Side-chain swaps in a minibinder against a Fur family regulator

The target, a Fur family transcriptional regulator from Pseudomonadota: MNSPSFLARAEVLITETGSRLTGARVRVLGFLLAQQAAVTHHDIEGALGGAEKIDRVTLYRTLDWLVAQGLAHKMMSEDRVWRFRANESAAAHRQHAHFKCERCATMICLGGMAAAAKSLALPPGYRALEVEMTVKGLCPACA

The starting binder, an 83-residue minibinder: SRAERERAKARIYQEYARLTDALFEEMIRRGDEFDRRFAEMRAAGASEEALEELAEREREFKREMDRRADRLAKEHGERYERQ

In silico complex, binder last:
Amino acid sequence: MNSPSFLARAEVLITETGSRLTGARVRVLGFLLAQQAAVTHHDIEGALGGAEKIDRVTLYRTLDWLVAQGLAHKMMSEDRVWRFRANESAAAHRQHAHFKCERCATMICLGGMAAAAKSLALPPGYRALEVEMTVKGLCPACA
Amino acid sequence: SRAERERAKARIYQEYARLTDALFEEMIRRGDEFDRRFAEMRAAGASEEALEELAEREREFKREMDRRADRLAKEHGERYERQ
């Protein structure tokens, strides 16, 4: 169900990591690249069904791998369901904003802020591999 | 009241998210263990039959994870609808 151009982009991005191409890696990343919003694992399973269906264990291992490589990030939306999104550029580092409720300790990724162009002024020679931001407050249930 | 129902729904979602996170972590951990076992057996020169037996155990593991994930989703849906 992925467009051939998104599959080709996925292959390039995976190859740039120095990692092996697998059918699951290419198909899952290609699907995420084609989406305009973060999607659930159910959305991914539904889209990638059929003759080459990816089982859940392989899917979650693949998603975990993509997140570890900085090719995707996961977030918990207001409905408290995990969602996944491809990073918006090949050069994007894992940049995440999280909200933590001080009452119930619920923790969510703030969608749309993870790839924010929030410049980090680093000294010469220093490279950021990951940037995390935590907003602390009260969730709707605790407010 | 409406506020009480929304808080109850939020707690149900939080528990579902916690349980699914734990299940996903188990999927990753055990999948890594299978990969290590395959690598060890190959390095030791294990027979094709031994490798196939491990592969079948991995398929069984995957089926069990699917069943547990389906059960969690169904139970969550039923609890949510009762609110």

Binding effects and structures described here come from computation, and none has been measured. The site is a largely helical face of the target that includes D55, R56, V57, Y60, R61 and D64, flanked by strand residues R80 and W82. The binder meets it with two helices. Helix 1 runs from Q14, against target R80, to D35, which pairs with target R61. Helix 2 sets F61, K62 and M65 around target V57, and D66 and D70 against target R56. Each mutant is compared with the parent sequence, meaning the best design up to that point, and all swaps are in the binder.

The Q14I/D32W mutant is predicted to bind more weakly than the parent sequence. Q14 lies against target R80 and D32 forms a salt bridge with target R61, whereas the mutant has no reliable pose. Putting hydrophobic side chains beside two arginines may be the cost, but the swaps cannot be judged separately. Both are dropped.

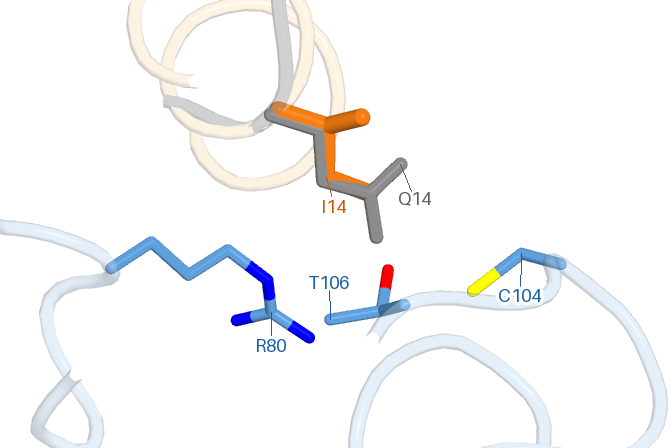
Q14I near target R80, C104 and T106, with the old side chain in gray, the new one in orange and target residues in blue. Here and below, any dashes link polar atoms that lie close in one sampled model; the text counts only contacts that most of the models share.

With A17H, predicted engagement of the target intensifies. A17 only grazes target R80, while histidine reaches target T40, H41 and V81 and hydrogen-bonds to H41. A ring that can both pack and hydrogen-bond seems to suit this partly polar patch. Binder Q14 also gains a hydrogen bond to the backbone of target D79, though binder D21 loses its bond to W82. A17H joins the parent sequence.

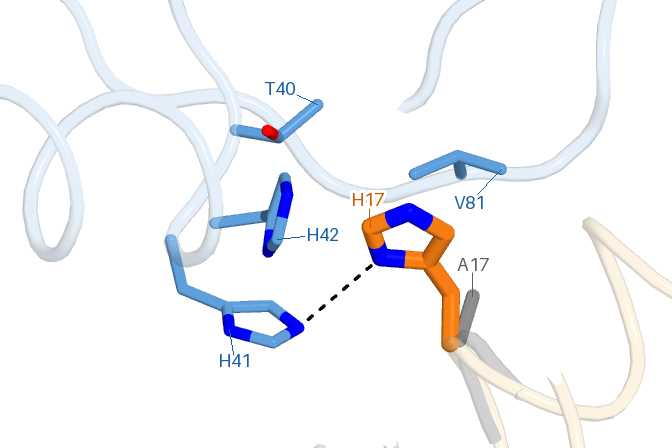
A17H with target T40, H41, H42 and V81.

Adding M27L should make binding far weaker. M27 nestles against target R56, V57 and Y60, and with leucine no dependable pose emerges. Both side chains are hydrophobic, so shape is the likelier problem: leucine branches where methionine is slim and flexible. M27 stays.

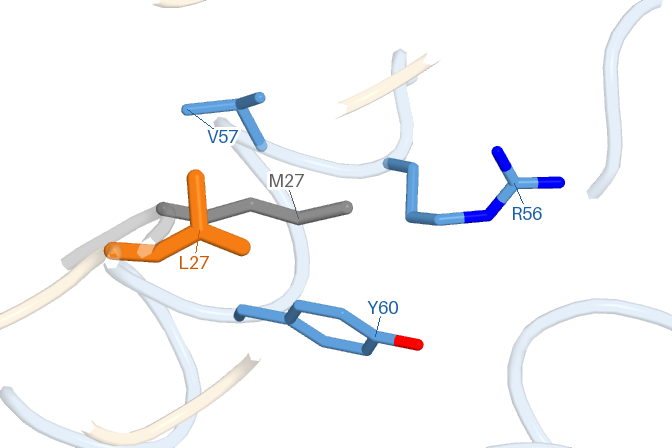
M27L with target R56, V57 and Y60.

The sequence containing M27Q/I28S is modelled as binding much more loosely. M27 covers target R56, V57 and Y60, and I28 rests on Y60, R61 and D64. The mutant finds no convincing placement. Two polar groups in place of neighboring hydrophobic ones probably match this surface poorly, although either could be responsible. Neither is kept.

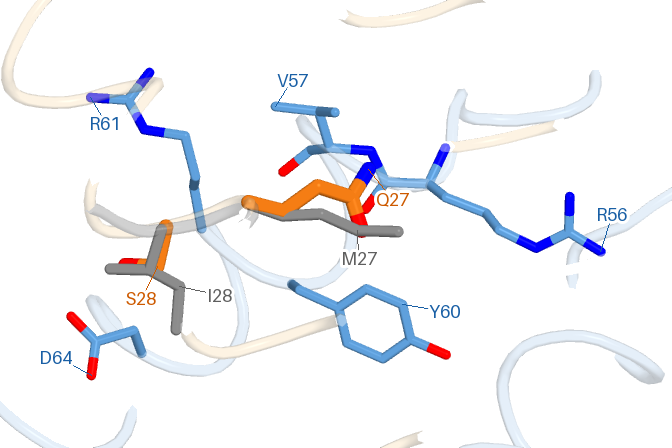
M27Q/I28S with target R56, V57, Y60, R61 and D64.

A69G gives a tighter predicted binder than the parent sequence. The alanine methyl touches target R56, and glycine gives up most of that contact. Elsewhere, binder Y16 now packs against and hydrogen-bonds to target H42, and D66 meets target D55, while K62 loses its salt bridge to D55. Removing the methyl may let the helices settle differently, which could outweigh glycine's usual cost to a helix. The swap is carried forward.

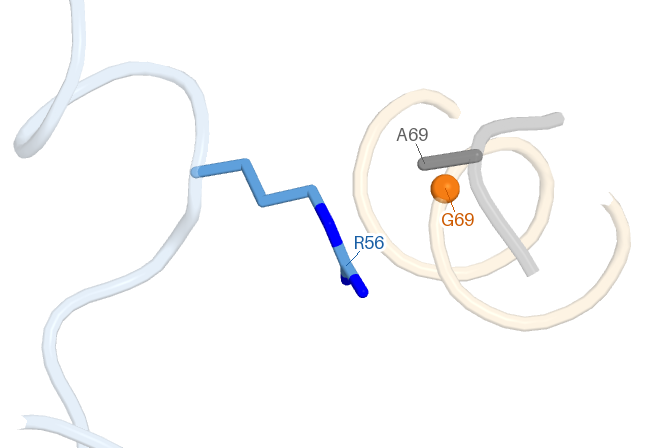
A69G with target R56.

M27L, evaluated on this updated parent sequence, brings a large loss in predicted affinity. Methionine still contacts target R56, V57 and Y60, and leucine again leaves the pose unresolved. Trimming position 69 evidently does not help leucine fit, and the swap is discarded.

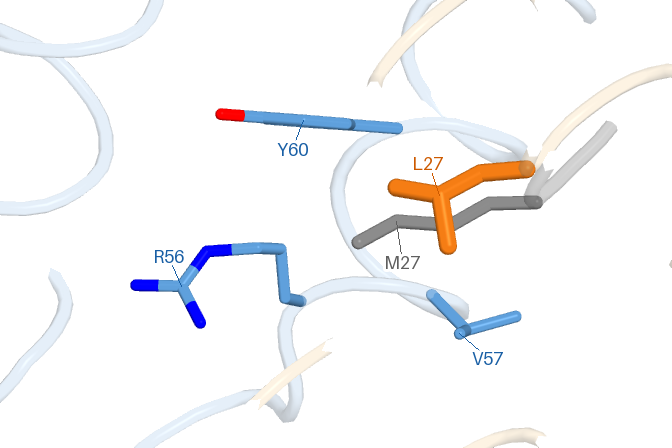
The M27L swap beside target R56, V57 and Y60.

Against the parent sequence, the F61P mutant is expected to bind far more weakly. Binder F61 packs against target V57, and the mutant has no trustworthy pose. Proline removes the aromatic ring and a backbone hydrogen-bond donor in helix 2, so lost packing and a distorted helix are both plausible causes. F61 remains.

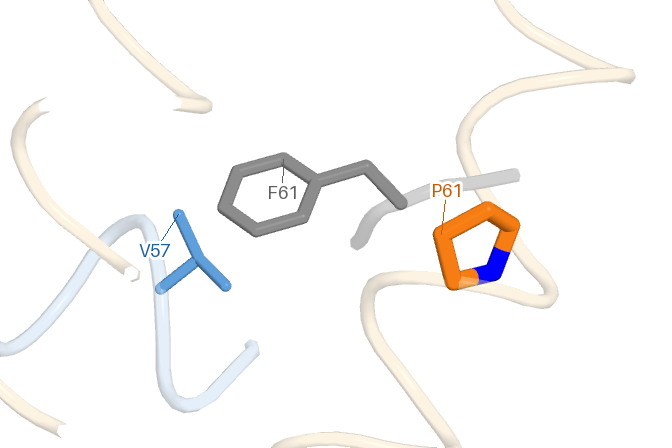
F61P with target V57.

With F24D, modelled engagement of the target falls sharply. F24 sits against the rings of target Y60 and F84, while the aspartate mutant cannot be placed with confidence. Burying a short, charged side chain against aromatics would likely cost hydration and return little packing. The swap is set aside.

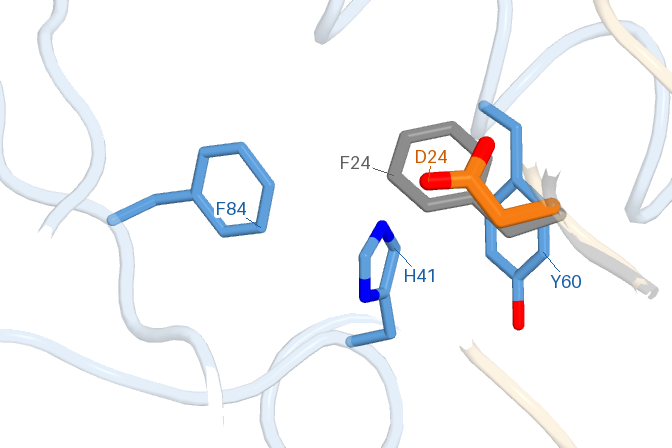
F24D with target H41, Y60 and F84.

Adding I28A/G31M should weaken binding greatly. I28 leans on target R61 and D64, and the backbone of G31 hydrogen-bonds to R61. No reliable pose survives the pair. Alanine may leave a gap, and methionine may crowd a close backbone approach, but this mutant cannot tell those effects apart. I28 and G31 are retained.

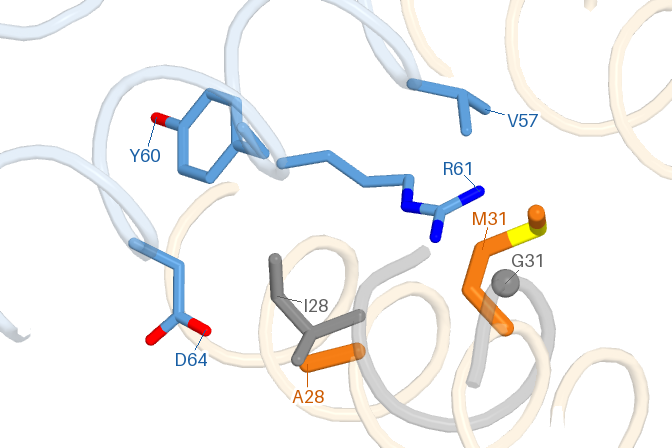
I28A/G31M with target V57, Y60, R61 and D64.

The sequence containing H17K is predicted to hold the target far more loosely. Histidine contacts target T40, H41 and V81, with a hydrogen bond to H41, whereas lysine makes no lasting contact. The pose shifts, binder Y16 loses its hold on target H42, and T20 loses a hydrogen bond to H41. The compact ring appears to steady this region in a way that a flexible, charged chain does not. H17 stays.

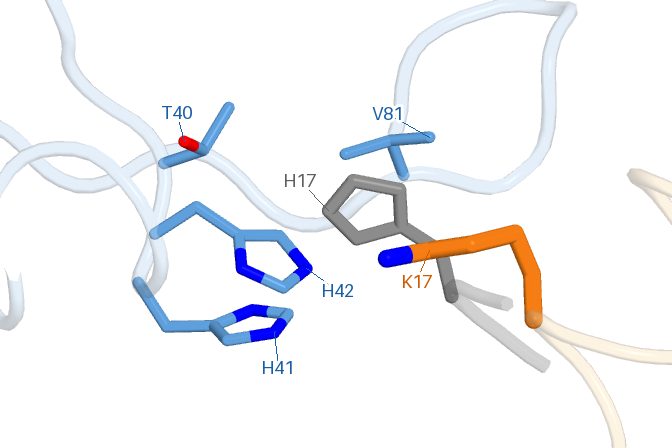
H17K with target T40, H41, H42 and V81.

M27W yields a much looser predicted binder than the parent sequence. Where methionine touches target R56, V57 and Y60, tryptophan lies against Y60, L63 and D64 and hydrogen-bonds to D64, with the binder in a different pose. The indole is probably too large for the original space, and its new contacts do not compensate. It is not adopted.

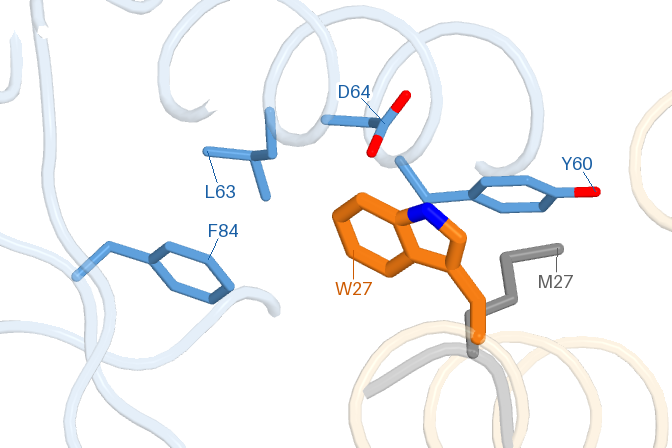
M27W with target Y60, L63, D64 and F84.

For the K62Y mutant, the computed result is a large loss in affinity. K62 runs along target D55 and V57 and hydrogen-bonds to T58, but tyrosine leaves no credible pose. Lysine offers a flexible stem for the valine and a positive tip near the aspartate, a combination that a rigid, neutral ring presumably cannot supply. K62 is kept.

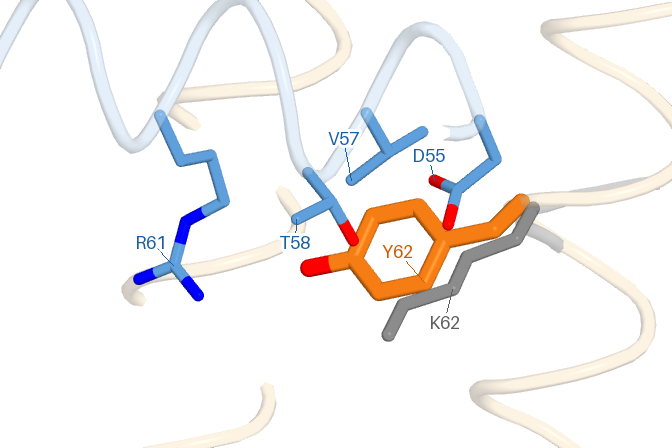
K62Y with target D55, V57, T58 and R61.

Compared with the parent sequence, the M27F mutant is predicted to bind far more weakly. The methionine contacts with target R56, V57 and Y60 give way to an uncertain pose. Alongside leucine and tryptophan, this suggests that the space rejects branched or bulky side chains, however hydrophobic. The parent sequence is unchanged.

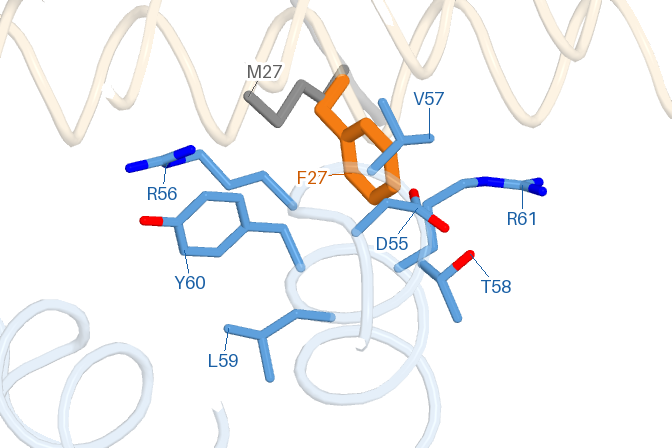
M27F with target residues D55 through R61.

With F24M/A73K, predicted engagement of the target strengthens. F24 touches target Y60 and F84, and methionine keeps the Y60 contact. A73 has no regular partner, while lysine reaches target H42, though it also comes near the like charge of R56. Binder T20 loses its hydrogen bond to H41. Methionine preserves the hydrophobic character that aspartate lacks and lysine extends the interface, but the gain cannot be assigned to either. Both enter the parent sequence.

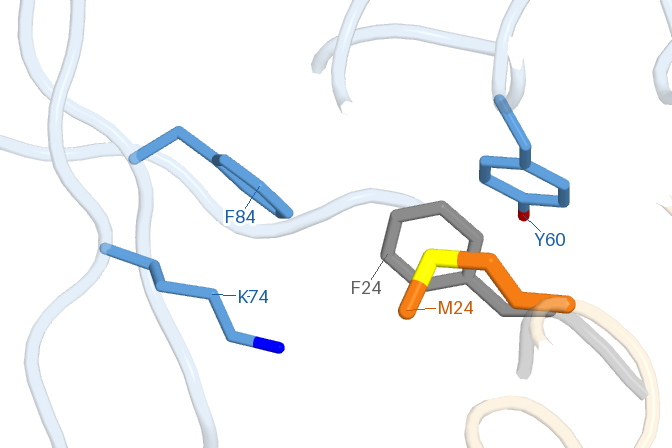
F24M with target Y60, K74 and F84.

Adding M27G/D32R should make binding tighter. Glycine gives up methionine's packing on target R56, V57 and Y60, and only brushes V57 and R61. Position 32 reverses its charge, trading a salt bridge with target R61 for one with D64. Further along helix 1, H17 meets target H42, and both D21 and the T20 backbone hydrogen-bond to H41. In exchange, binder Y13, Q14 and Y16 lose contacts with target V81, the D79 backbone and H41, respectively.

One reading is that position 27 is limited by room: pliable methionine fits, and glycine lets the helix reseat. Neither swap is tested alone, however, so the benefit belongs to the pair, and both are carried forward.

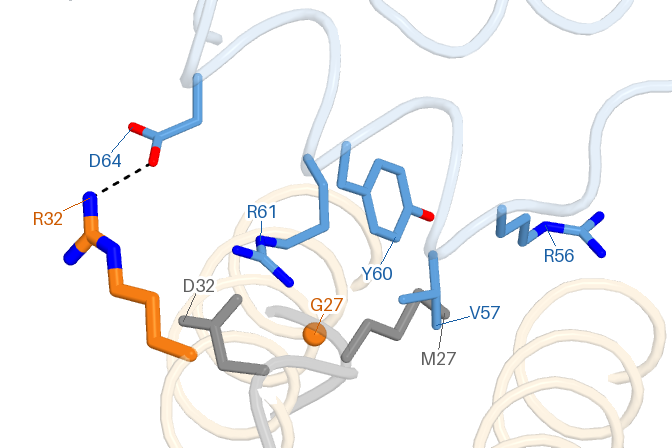
M27G/D32R with target R56, V57, Y60, R61 and D64.

The sequence containing K62F is expected to bind much more loosely. Lysine contacts target D55 and V57, and phenylalanine keeps only V57. Binder I28 and G31 lose their contacts with target R61, and binder F61 leaves V57. New links from binder E25 to target W82 and from E58 to R61 do not make up the difference. As with tyrosine, an aromatic ring seems a poor substitute for lysine here, and the swap is dropped.

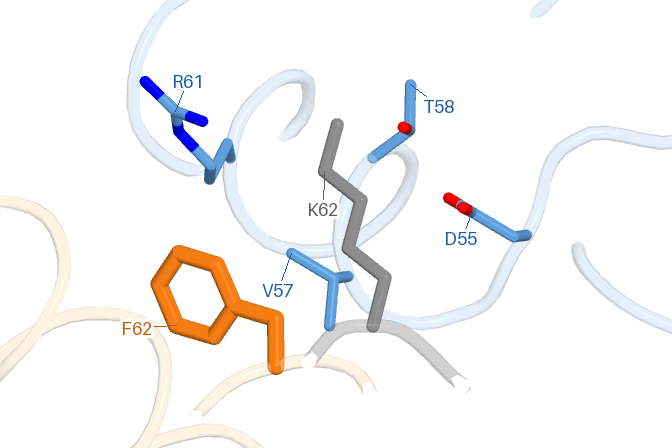
K62F with target D55, V57, T58 and R61.

The best design overall carries A17H/F24M/M27G/D32R/A69G/A73K. It is predicted to bind far better than the starting binder, with a confidently modelled interface.

Its sequence: SRAERERAKARIYQEYHRLTDALMEEGIRRGREFDRRFAEMRAAGASEEALEELAEREREFKREMDRRGDRLKKEHGERYERQ

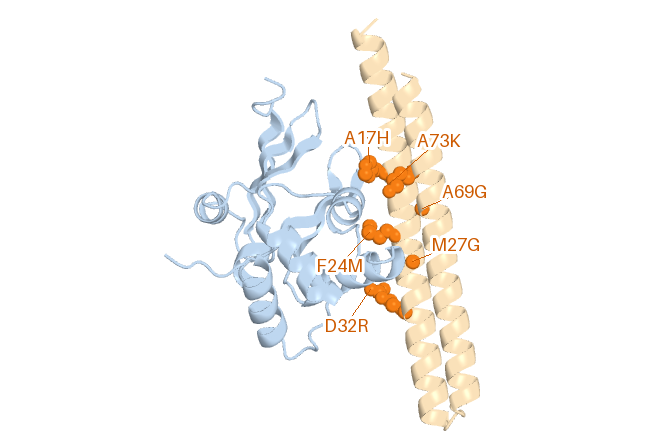
The whole final complex, with the target in pale blue, the binder in pale orange and side chains that differ from the start as orange spheres.

The predictions favor a hydrophobic center with polar contacts around it. In the final model, binder M24 packs against target H41, Y60, W82 and F84, I28 lies on Y60, R61 and D64, and F61, K62 and M65 surround V57. At one end, histidine at binder position 17 fits against target T40, H42 and V81, supported by hydrogen bonds from Y16 to H42 and from T20 and D21 to H41. Charges pair around the rim: binder D35 with target R61, R32 with D64, D66 and D70 with R56, and K73 with E45. Like charges remain close between binder D70 and target E45, and between K73 and R56.

The models also favor little bulk where the helices approach the target, with glycine at binder positions 31 and 69, and at 27 when paired with R32. They disfavor leucine or aromatics at 27, aspartate at 24, lysine at 17, proline at 61 and aromatics at 62. Shrinking I28 also looks risky, though that evidence comes only from double mutants.